# A helical minibinder against a ComR tetratricopeptide domain-containing protein

The starting design was a 71-residue minibinder that laid two helices against a helical surface of its target, a ComR tetratricopeptide domain-containing protein from Neognathae. The target sequence may represent a single domain of that protein.

Target sequence: MWCSCCPRLHRSCSEGFFSVLVQTVVLMNDLATVLDAQGHYDEAYSYVKRAAELAKETQHPEEHMVLNNLAAILMHKEDFLQAKQVYKEALEQAQQKGDVASVQHIQEELAELAKRRKGSK

Starting design: MSSSSESARIRSKLRKIRQSIIDHLRSAAREYRRKKENGELTEDDERAYESYIFIVALLLLIINIIKILLQ

Folding the sequences together gives this model.
């Protein structure tokens, strides 16, 4: 634990480091979104995956938005099974946090994925 | 106290603005991908899209800086 490794540090120092980690999540997620729009899906995946890992470790308040982005990038990479799993996790968190717009979007994406399995034609 | 409530309100507005920007970007990217798949992209389409992406990246960066300054 970074806090336990530096017992002489006061709360201000620890809070500053945590704030940097939280902001890093947002920056990596935004970078991944731009890369995805450019069609650079592998690079976008690398950044969003790290953003999601860090968001989970820091209990980031917007983790569900990072997961939504990860799932969208997985859709563009045509990894539909993993995208579905990630969207389900994102939906659960968005519902807990009352993010109505995210809930609506994720439900639409899950419905689209269900059509793909049904429409093997 | 009142200042703390206003700070929370501003952060909420920034989150909504950021989401609106992201929604617009995703819509534009979907149209761009559709044109690319159909062979309908022109040189003008490519240049416009590149400029749009740059502007969006700048807007997202500015929003992130403002969020840091509000902490």
């Amino acid at each position: 634990m970074w806090c336990s490794c530096c017992p002489r540090l006061h709360r201000s120092c620890s809070e500053g480091f945590f704030s940097v980690l939280v902001q890093t999540v947002v920056l990596m997620n935004d970078l991944a979104t731009v890369l995805d729009a450019q069609g650079h899906y592998d690079e976008a995946y690398s950044y969003v995956k790290r953003a999601a890992e860090l968001a989970k470790e820091t209990q980031h308040p917007e983790e569900h938005m990072v997961l939504n982005n990860l799932a969208a990038i997985l859709m563009h990479k045509e990894d539909f099974l993993q995208a579905k799993q990630v969207y389900k996790e994102a939906l659960e968190q968005a519902q807990q946090k009352g993010d109505v717009a995210s809930v609506q979007h994720i439900q639409e994406e899950l419905a689209e994925l269900a059509k793909r399995r049904k429409g093997s034609k | 106290m009142s200042s703390s409530s206003e700070s929370a309100r501003i952060r909420s507005k920034l989150r909504k603005i950021r989401q609106s920007i992201i929604d617009h970007l995703r819509s534009a990217a979907r149209e761009y991908r559709r044109k690319k798949e159909n062979g309908e992209l022109t040189e003008d389409d490519e240049r416009a899209y590149e400029s749009y992406i740059f502007i969006v990246a700048l807007l997202l960066l500015i929003i992130n800086i403002i969020k840091i300054l509000l902490q």

On the binder's first helix, Arg18 formed a salt bridge with target Asp30, while Leu25 and Ala29 covered the target's Thr33 and Ala37 patch. Binder Arg26 and Arg33 hydrogen-bonded to target Asn69 and His76, respectively. On the second helix, Tyr49, Ile53, Leu60, Asn64 and Ile68 followed the target from Ala37 and Gln38 back to Gln23, and the binder's terminal Gln71 hydrogen-bonded to target Ser19.

All structures and outcomes were computed rather than measured, so every effect on binding is a prediction. Each variant was made by mutating the working design, the best binder up to that point.

## The central surface around target Asp30 and Thr33

Variant R26K was predicted to be an improved binder. On the first helix, Arg26 had hydrogen-bonded to target Asn69, whereas lysine settled against target Thr33. Binder Arg18, Ile22 and Leu25 also gained packing against target Val26, Thr33 and Val34, respectively, suggesting that the slimmer side chain let the helix seat more closely. R26K was carried forward.

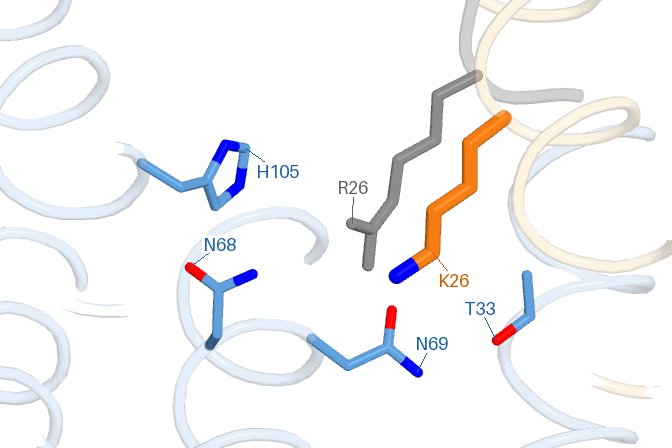
R26K beside target Thr33 and Asn69, with the old side chain in gray, the new one in orange and target residues in blue. Here and below, any dashes link polar atoms that lie close in one sampled model; the discussion ignores those that don't recur across predictions.

With N64D in place, the target was engaged about as well as by the working design in the model. Asn64, on the second helix, had hydrogen-bonded to target Gln23 and Asp30. Aspartate kept the packing against target Leu27 but lost those bonds and put a negative charge near Asp30. The contacts did not explain why this cost so little. Asn64 was retained.

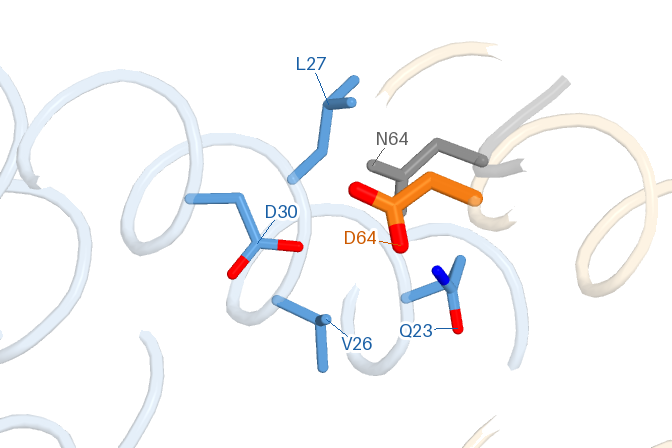
N64D with target Gln23, Val26, Leu27 and Asp30.

With L60I, predicted binding held steady. Leu60 on the second helix had only grazed target Asp30 and Val34. Isoleucine rested more fully against Asp30, while binder Asn64 lost its hydrogen bond to target Gln23. These changes may have offset each other, and the mutation was not adopted.

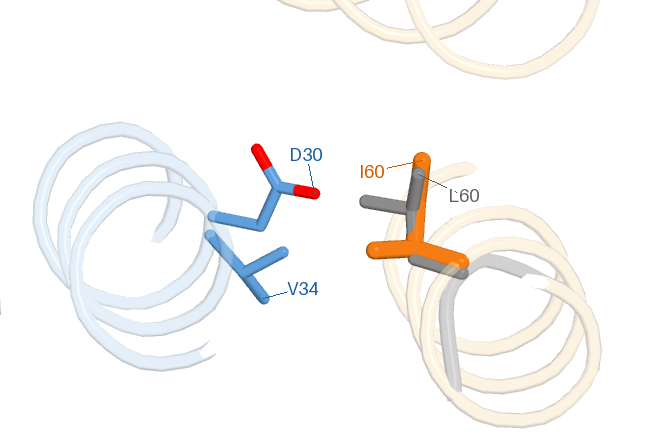
L60I beside target Asp30 and Val34.

The modeled interface after R15Y, I53M and N64K was plausibly far less stable. Binder Arg15 had skimmed target Glu62, Ile53 had leaned on target Gln38, and Asn64 had bonded to target Gln23 and Asp30. The variant could not be placed reliably, so its new contacts were unknown and no single mutation could be blamed.

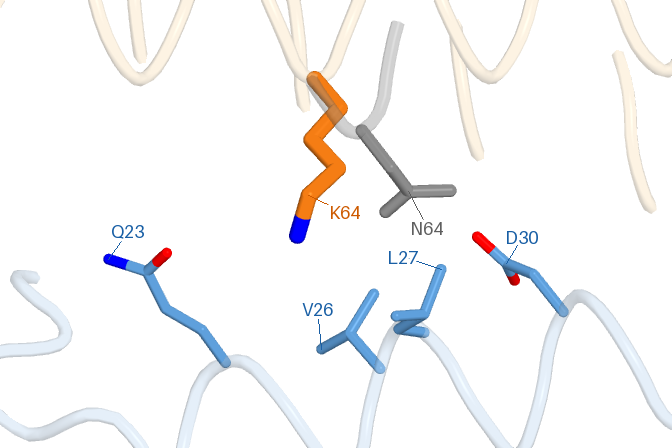
N64K with target Gln23, Val26, Leu27 and Asp30.

Variant R18A behaved as a severely compromised binder in the prediction. Arg18 had lain across target Val26 and Asp30, pairing its positive charge with the aspartate. Alanine could supply neither the reach nor the charge, and the binder adopted a different pose in which Ala18 just brushed target Tyr47. This single mutation suggested that Arg18 anchored the first helix.

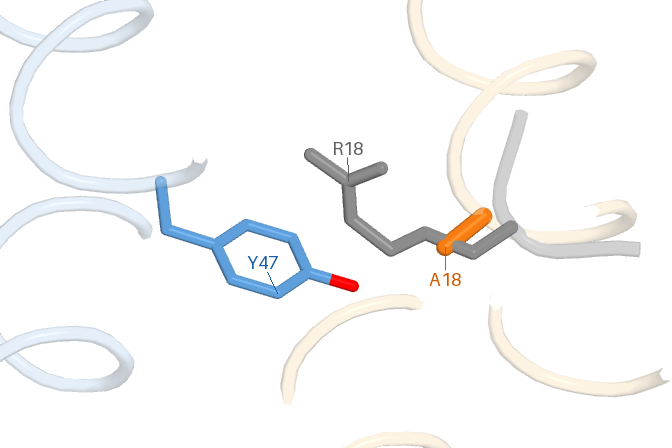
R18A near target Tyr47, with the old binder laid onto the new pose.

With Q19N, L60Y and I68R in place, predicted engagement was far worse than for the working design. Binder Gln19 had made slight contact with target Met65, Leu60 had sat lightly over target Asp30 and Val34, and Ile68 had packed against target Gln23. No dependable pose emerged. Crowding by the larger tyrosine or arginine was possible, but neither was tested alone.

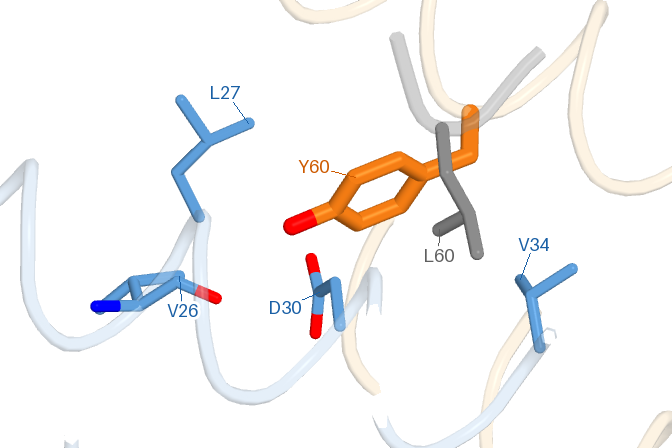
L60Y near target Leu27, Asp30 and Val34, with the variant laid onto the earlier design's pose.

With R18L, A29K and R33N, predicted binding weakened sharply, and the binder's position became uncertain. These first-helix mutations removed the salt bridges from Arg18 to target Asp30 and from Arg33 to target Asp36, and put a long lysine where Ala29 had met target Ala37. Losing Arg18 might have been enough, given R18A, although the other mutations could also have contributed.

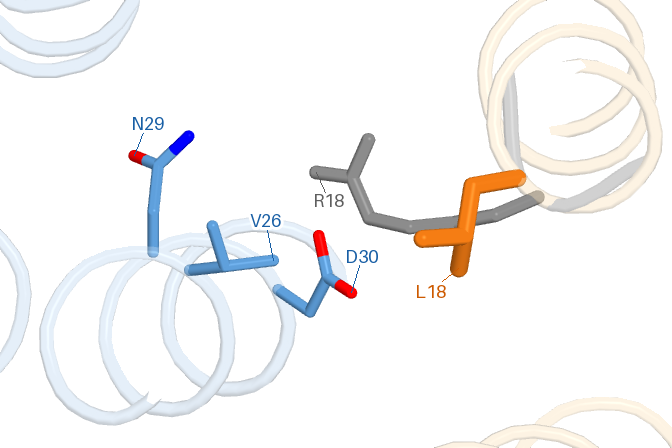
R18L near target Val26, Asn29 and Asp30, with the variant laid onto the earlier design's pose.

## The two ends of the site, near target Ala37 and Gln23

The modeled interface after I53V, A57G and K67I was plausibly more stable. All three sat on the second helix. Val53 kept the contact that isoleucine had made with target Gln38 and added target Ala37. Gly57 touched target Val34 more lightly than alanine had, and Ile67 packed against target Gln23 as lysine had. Smaller residues at 53 and 57 may have allowed a closer fit, but the individual contributions were not separated. All three entered the working design.

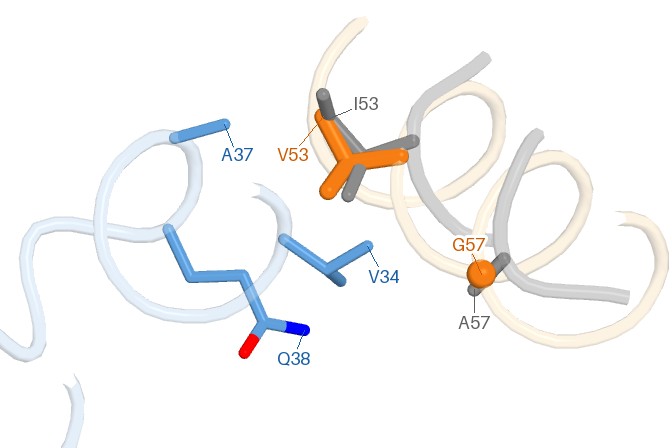
I53V and A57G beside target Val34, Ala37 and Gln38.

The variant carrying L25V, I68F and Q71D was predicted to be a compromised binder. Leu25 had packed against target Val34 and Ala37, whereas the shorter valine scarcely reached target Thr33 and Ala37. Binder Phe68 added target Val20 to its position's Gln23 contact, but binder Ile67 lost its packing on Gln23. Asp71 exchanged glutamine's packing against target Ser19 and Val20 for a hydrogen bond to Ser19. The lost packing apparently outweighed the gains.

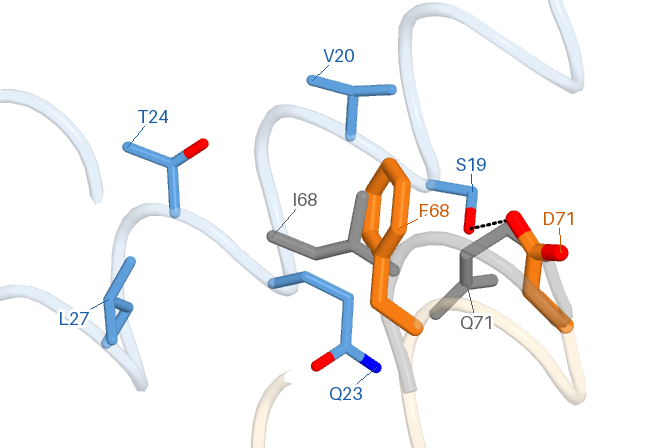
I68F and Q71D with target Ser19, Val20 and Gln23.

With I68A in place, the modeled binder engaged the target about as well as the working design did. Isoleucine had rested on target Gln23, which alanine hardly reached. That contact near the end of the second helix therefore seemed dispensable, although Ile68 stayed in the working design.

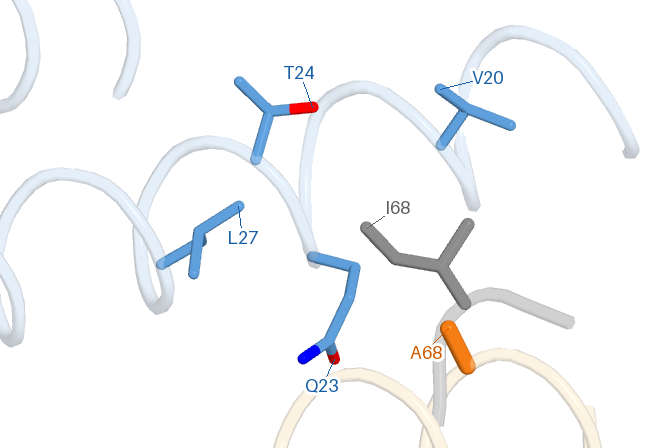
I68A with target Val20, Gln23, Thr24 and Leu27.

With V53L, L60E and Q71N, computed binding weakened greatly, leaving no trustworthy pose. Binder Val53 had fitted against target Ala37 and Gln38, and Gln71 against target Ser19 and Val20. Replacing Leu60 with glutamate introduced a negative charge at a position facing the target's acidic Asp30 and nonpolar Val34. That was a plausible liability, though its effect was not isolated.

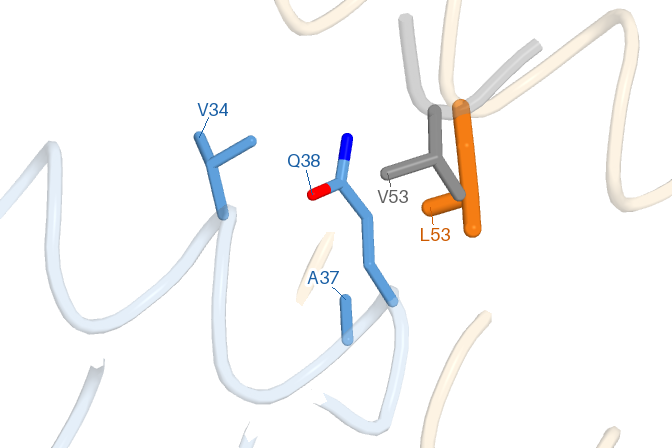
V53L beside target Val34, Ala37 and Gln38.

After R18V, L25R and A29G, the interface was predicted to be far less stable, and no reliable arrangement was found. The binder lost its salt bridge to target Asp30 and the Ala29 methyl group that had met target Ala37. It also acquired a charge where Leu25 had covered target Val34 and Ala37. Any of these could have unseated the first helix.

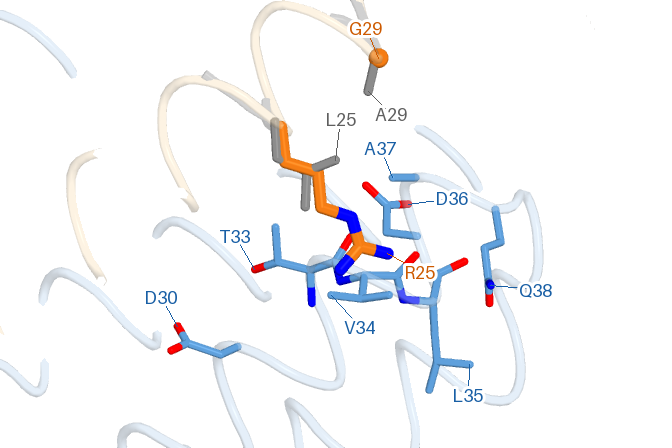
L25R and A29G near target Thr33, Val34 and Ala37, with the variant laid onto the earlier design's pose.

Variant V53A was predicted to be roughly equivalent to the working design. Valine's packing against target Ala37 and Gln38 gave way to faint contacts with target Val34 and Gln38. Position 53 thus appeared to need little bulk, but trimming it further brought no clear benefit, and valine was kept.

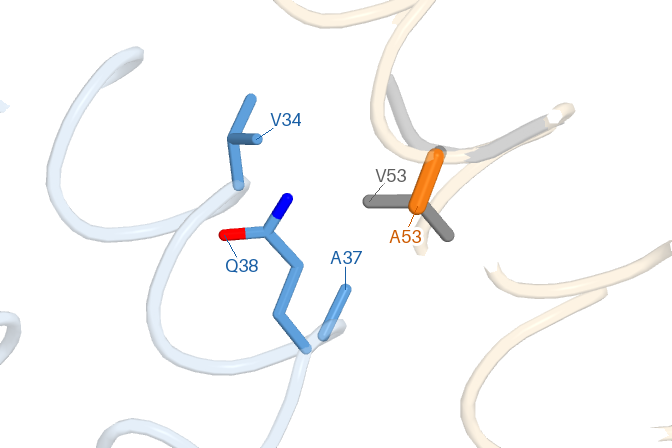
V53A beside target Val34, Ala37 and Gln38.

## The target helix from Ser19 to Ala37 and its flanks

With L61V in place, predicted engagement was about the same as for the working design. Leu61 on the second helix had only skimmed target Leu27, and valine made similarly light contact with target Leu27 and Leu31. The position seemed peripheral enough to accept either nonpolar side chain, and it remained leucine.

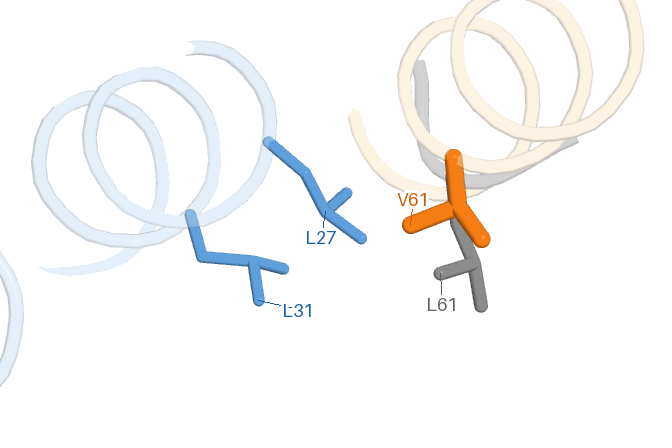
L61V beside target Leu27 and Leu31.

With K26I, predicted binding weakened drastically. Lys26 had lain against target Thr33, whereas the isoleucine variant could not be positioned with confidence. Because both arginine and lysine had supported a bound pose, this site may have favored a long, flexible, positively charged side chain over a nonpolar one branched near the backbone.

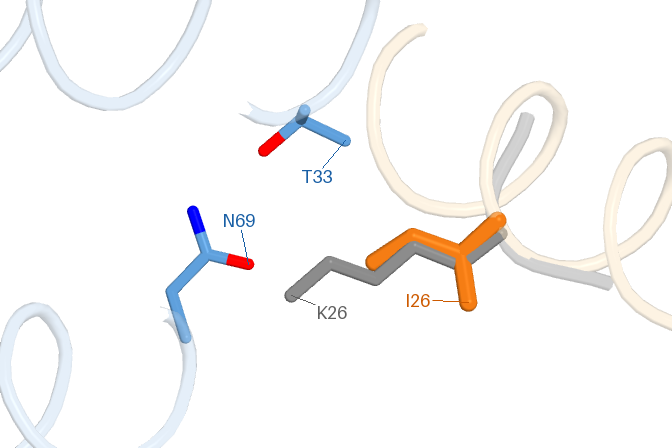
K26I near target Thr33 and Asn69, with the variant laid onto the earlier design's pose.

The modeled interface after A29Q, N64Q and I67L was plausibly as stable as before. Gln29 kept alanine's contact with target Ala37 and hydrogen-bonded to the side chain and backbone of target Asp36. Binder Lys26 and Arg33 gained bonds to target Asn69 and Tyr41, respectively.

In exchange, Gln64 packed against target Val26 and Leu27 without asparagine's bonds to target Gln23, Asp30 and the Leu27 backbone. Leu67 let go of target Gln23, and binder Arg18 and Ile22 lost packing around target Asp30. Gains at one end appeared to balance losses elsewhere, and the working design was unchanged.

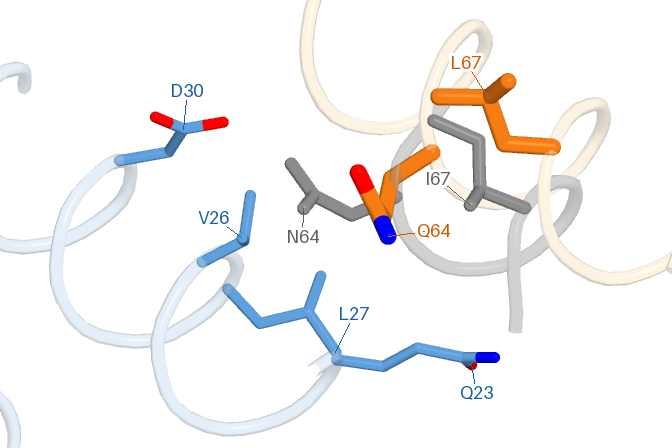
N64Q and I67L with target Gln23, Val26, Leu27 and Asp30.

The variant with L25P, L60I and Q71A behaved as a badly compromised binder in the model. Of leucine's packing against target Val34 and Ala37, Pro25 retained only a slight touch on Ala37. Ile60 rested on target Asp30, and Ala71 largely withdrew from target Ser19 and Val20. Since L60I alone had been neutral earlier, suspicion fell on the other two, particularly proline, which tends to disrupt helices.

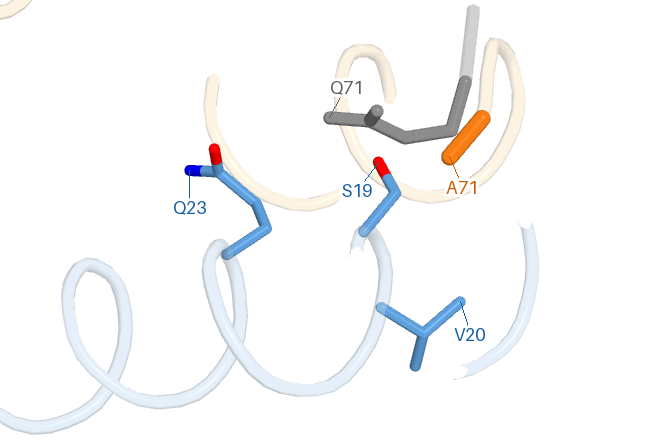
Q71A with target Ser19, Val20 and Gln23.

With Q71L in place, the target was predicted to be engaged about as well as by the working design. Leucine preserved glutamine's packing against target Ser19 and Val20, and binder Arg15 gained a hydrogen bond to target Gln23. The terminal residue apparently did not need a polar side chain, but the mutation offered no clear advantage and was not kept.

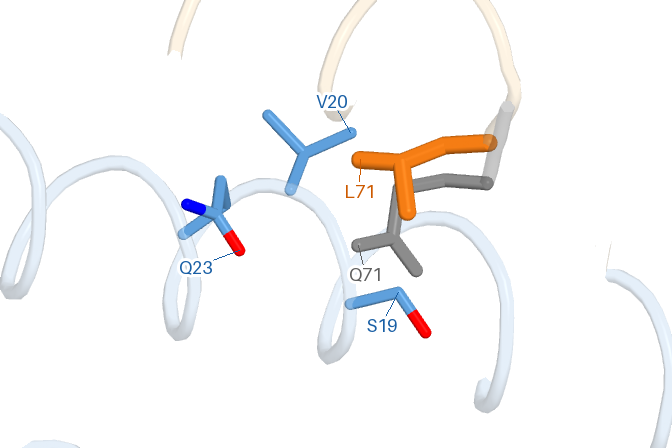
Q71L with target Ser19, Val20 and Gln23.

With R18K, L25Q and G57K, computed binding fell steeply, and the pose was unresolved. Lys18 kept the charge but lacked the arginine group that had paired with target Asp30. Gln25 brought a polar amide to a position facing target Val34 and Ala37, and Lys57 added bulk and charge where glycine had grazed Val34. Each was a possible cause, and the variant did not distinguish among them.

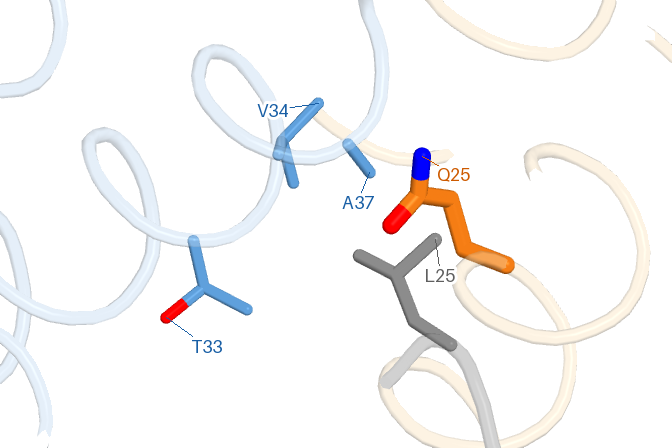
L25Q beside target Thr33, Val34 and Ala37.

## The whole interface

The best design overall carried R26K, I53V, A57G and K67I. It was predicted to be a far better binder than the starting design, and its interface was modeled with confidence.

Final design: MSSSSESARIRSKLRKIRQSIIDHLKSAAREYRRKKENGELTEDDERAYESYVFIVGLLLLIINIIIILLQ

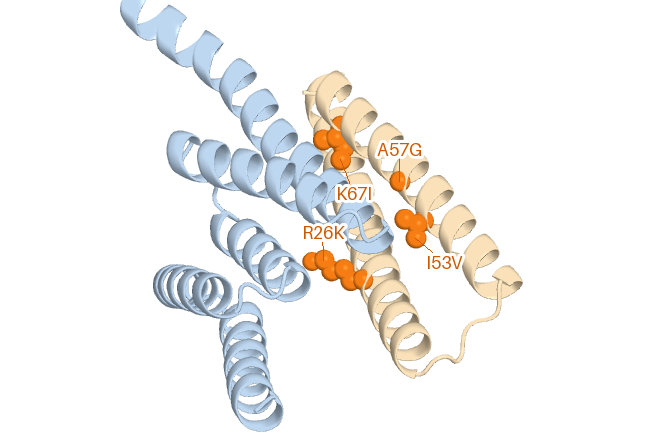
The final complex, with the target in pale blue, the binder in pale orange and side chains that differ from the start as orange spheres.

On the binder's first helix, the predictions favored arginine at 18 to pair with target Asp30 and lysine at 26 to lie against target Thr33. Single mutations supported both choices. Leucine at 25 appeared to suit the target's nonpolar Val34 and Ala37, although it was only ever replaced alongside other residues. Binder Ile22, Ala29 and Arg33 completed this face.

On the second helix, the favored design had small residues at 53 and 57, an aliphatic side chain at 60 and isoleucine at 67. Binder Tyr49, which was never varied, hydrogen-bonded to the backbone of target Ala37. Binder Asn64 supplied further hydrogen bonds, though variants with aspartate or glutamine there fared similarly, and positions 61, 68 and 71 each tolerated a nonpolar substitution.

The predictions argued most directly against alanine at 18 and isoleucine at 26. With less certainty, because the evidence came from combined mutations, they also disfavored shorter, polar or helix-breaking residues at 25 and bulky or charged replacements at 57 and 60, facing the target's Asp30 and Val34 surface.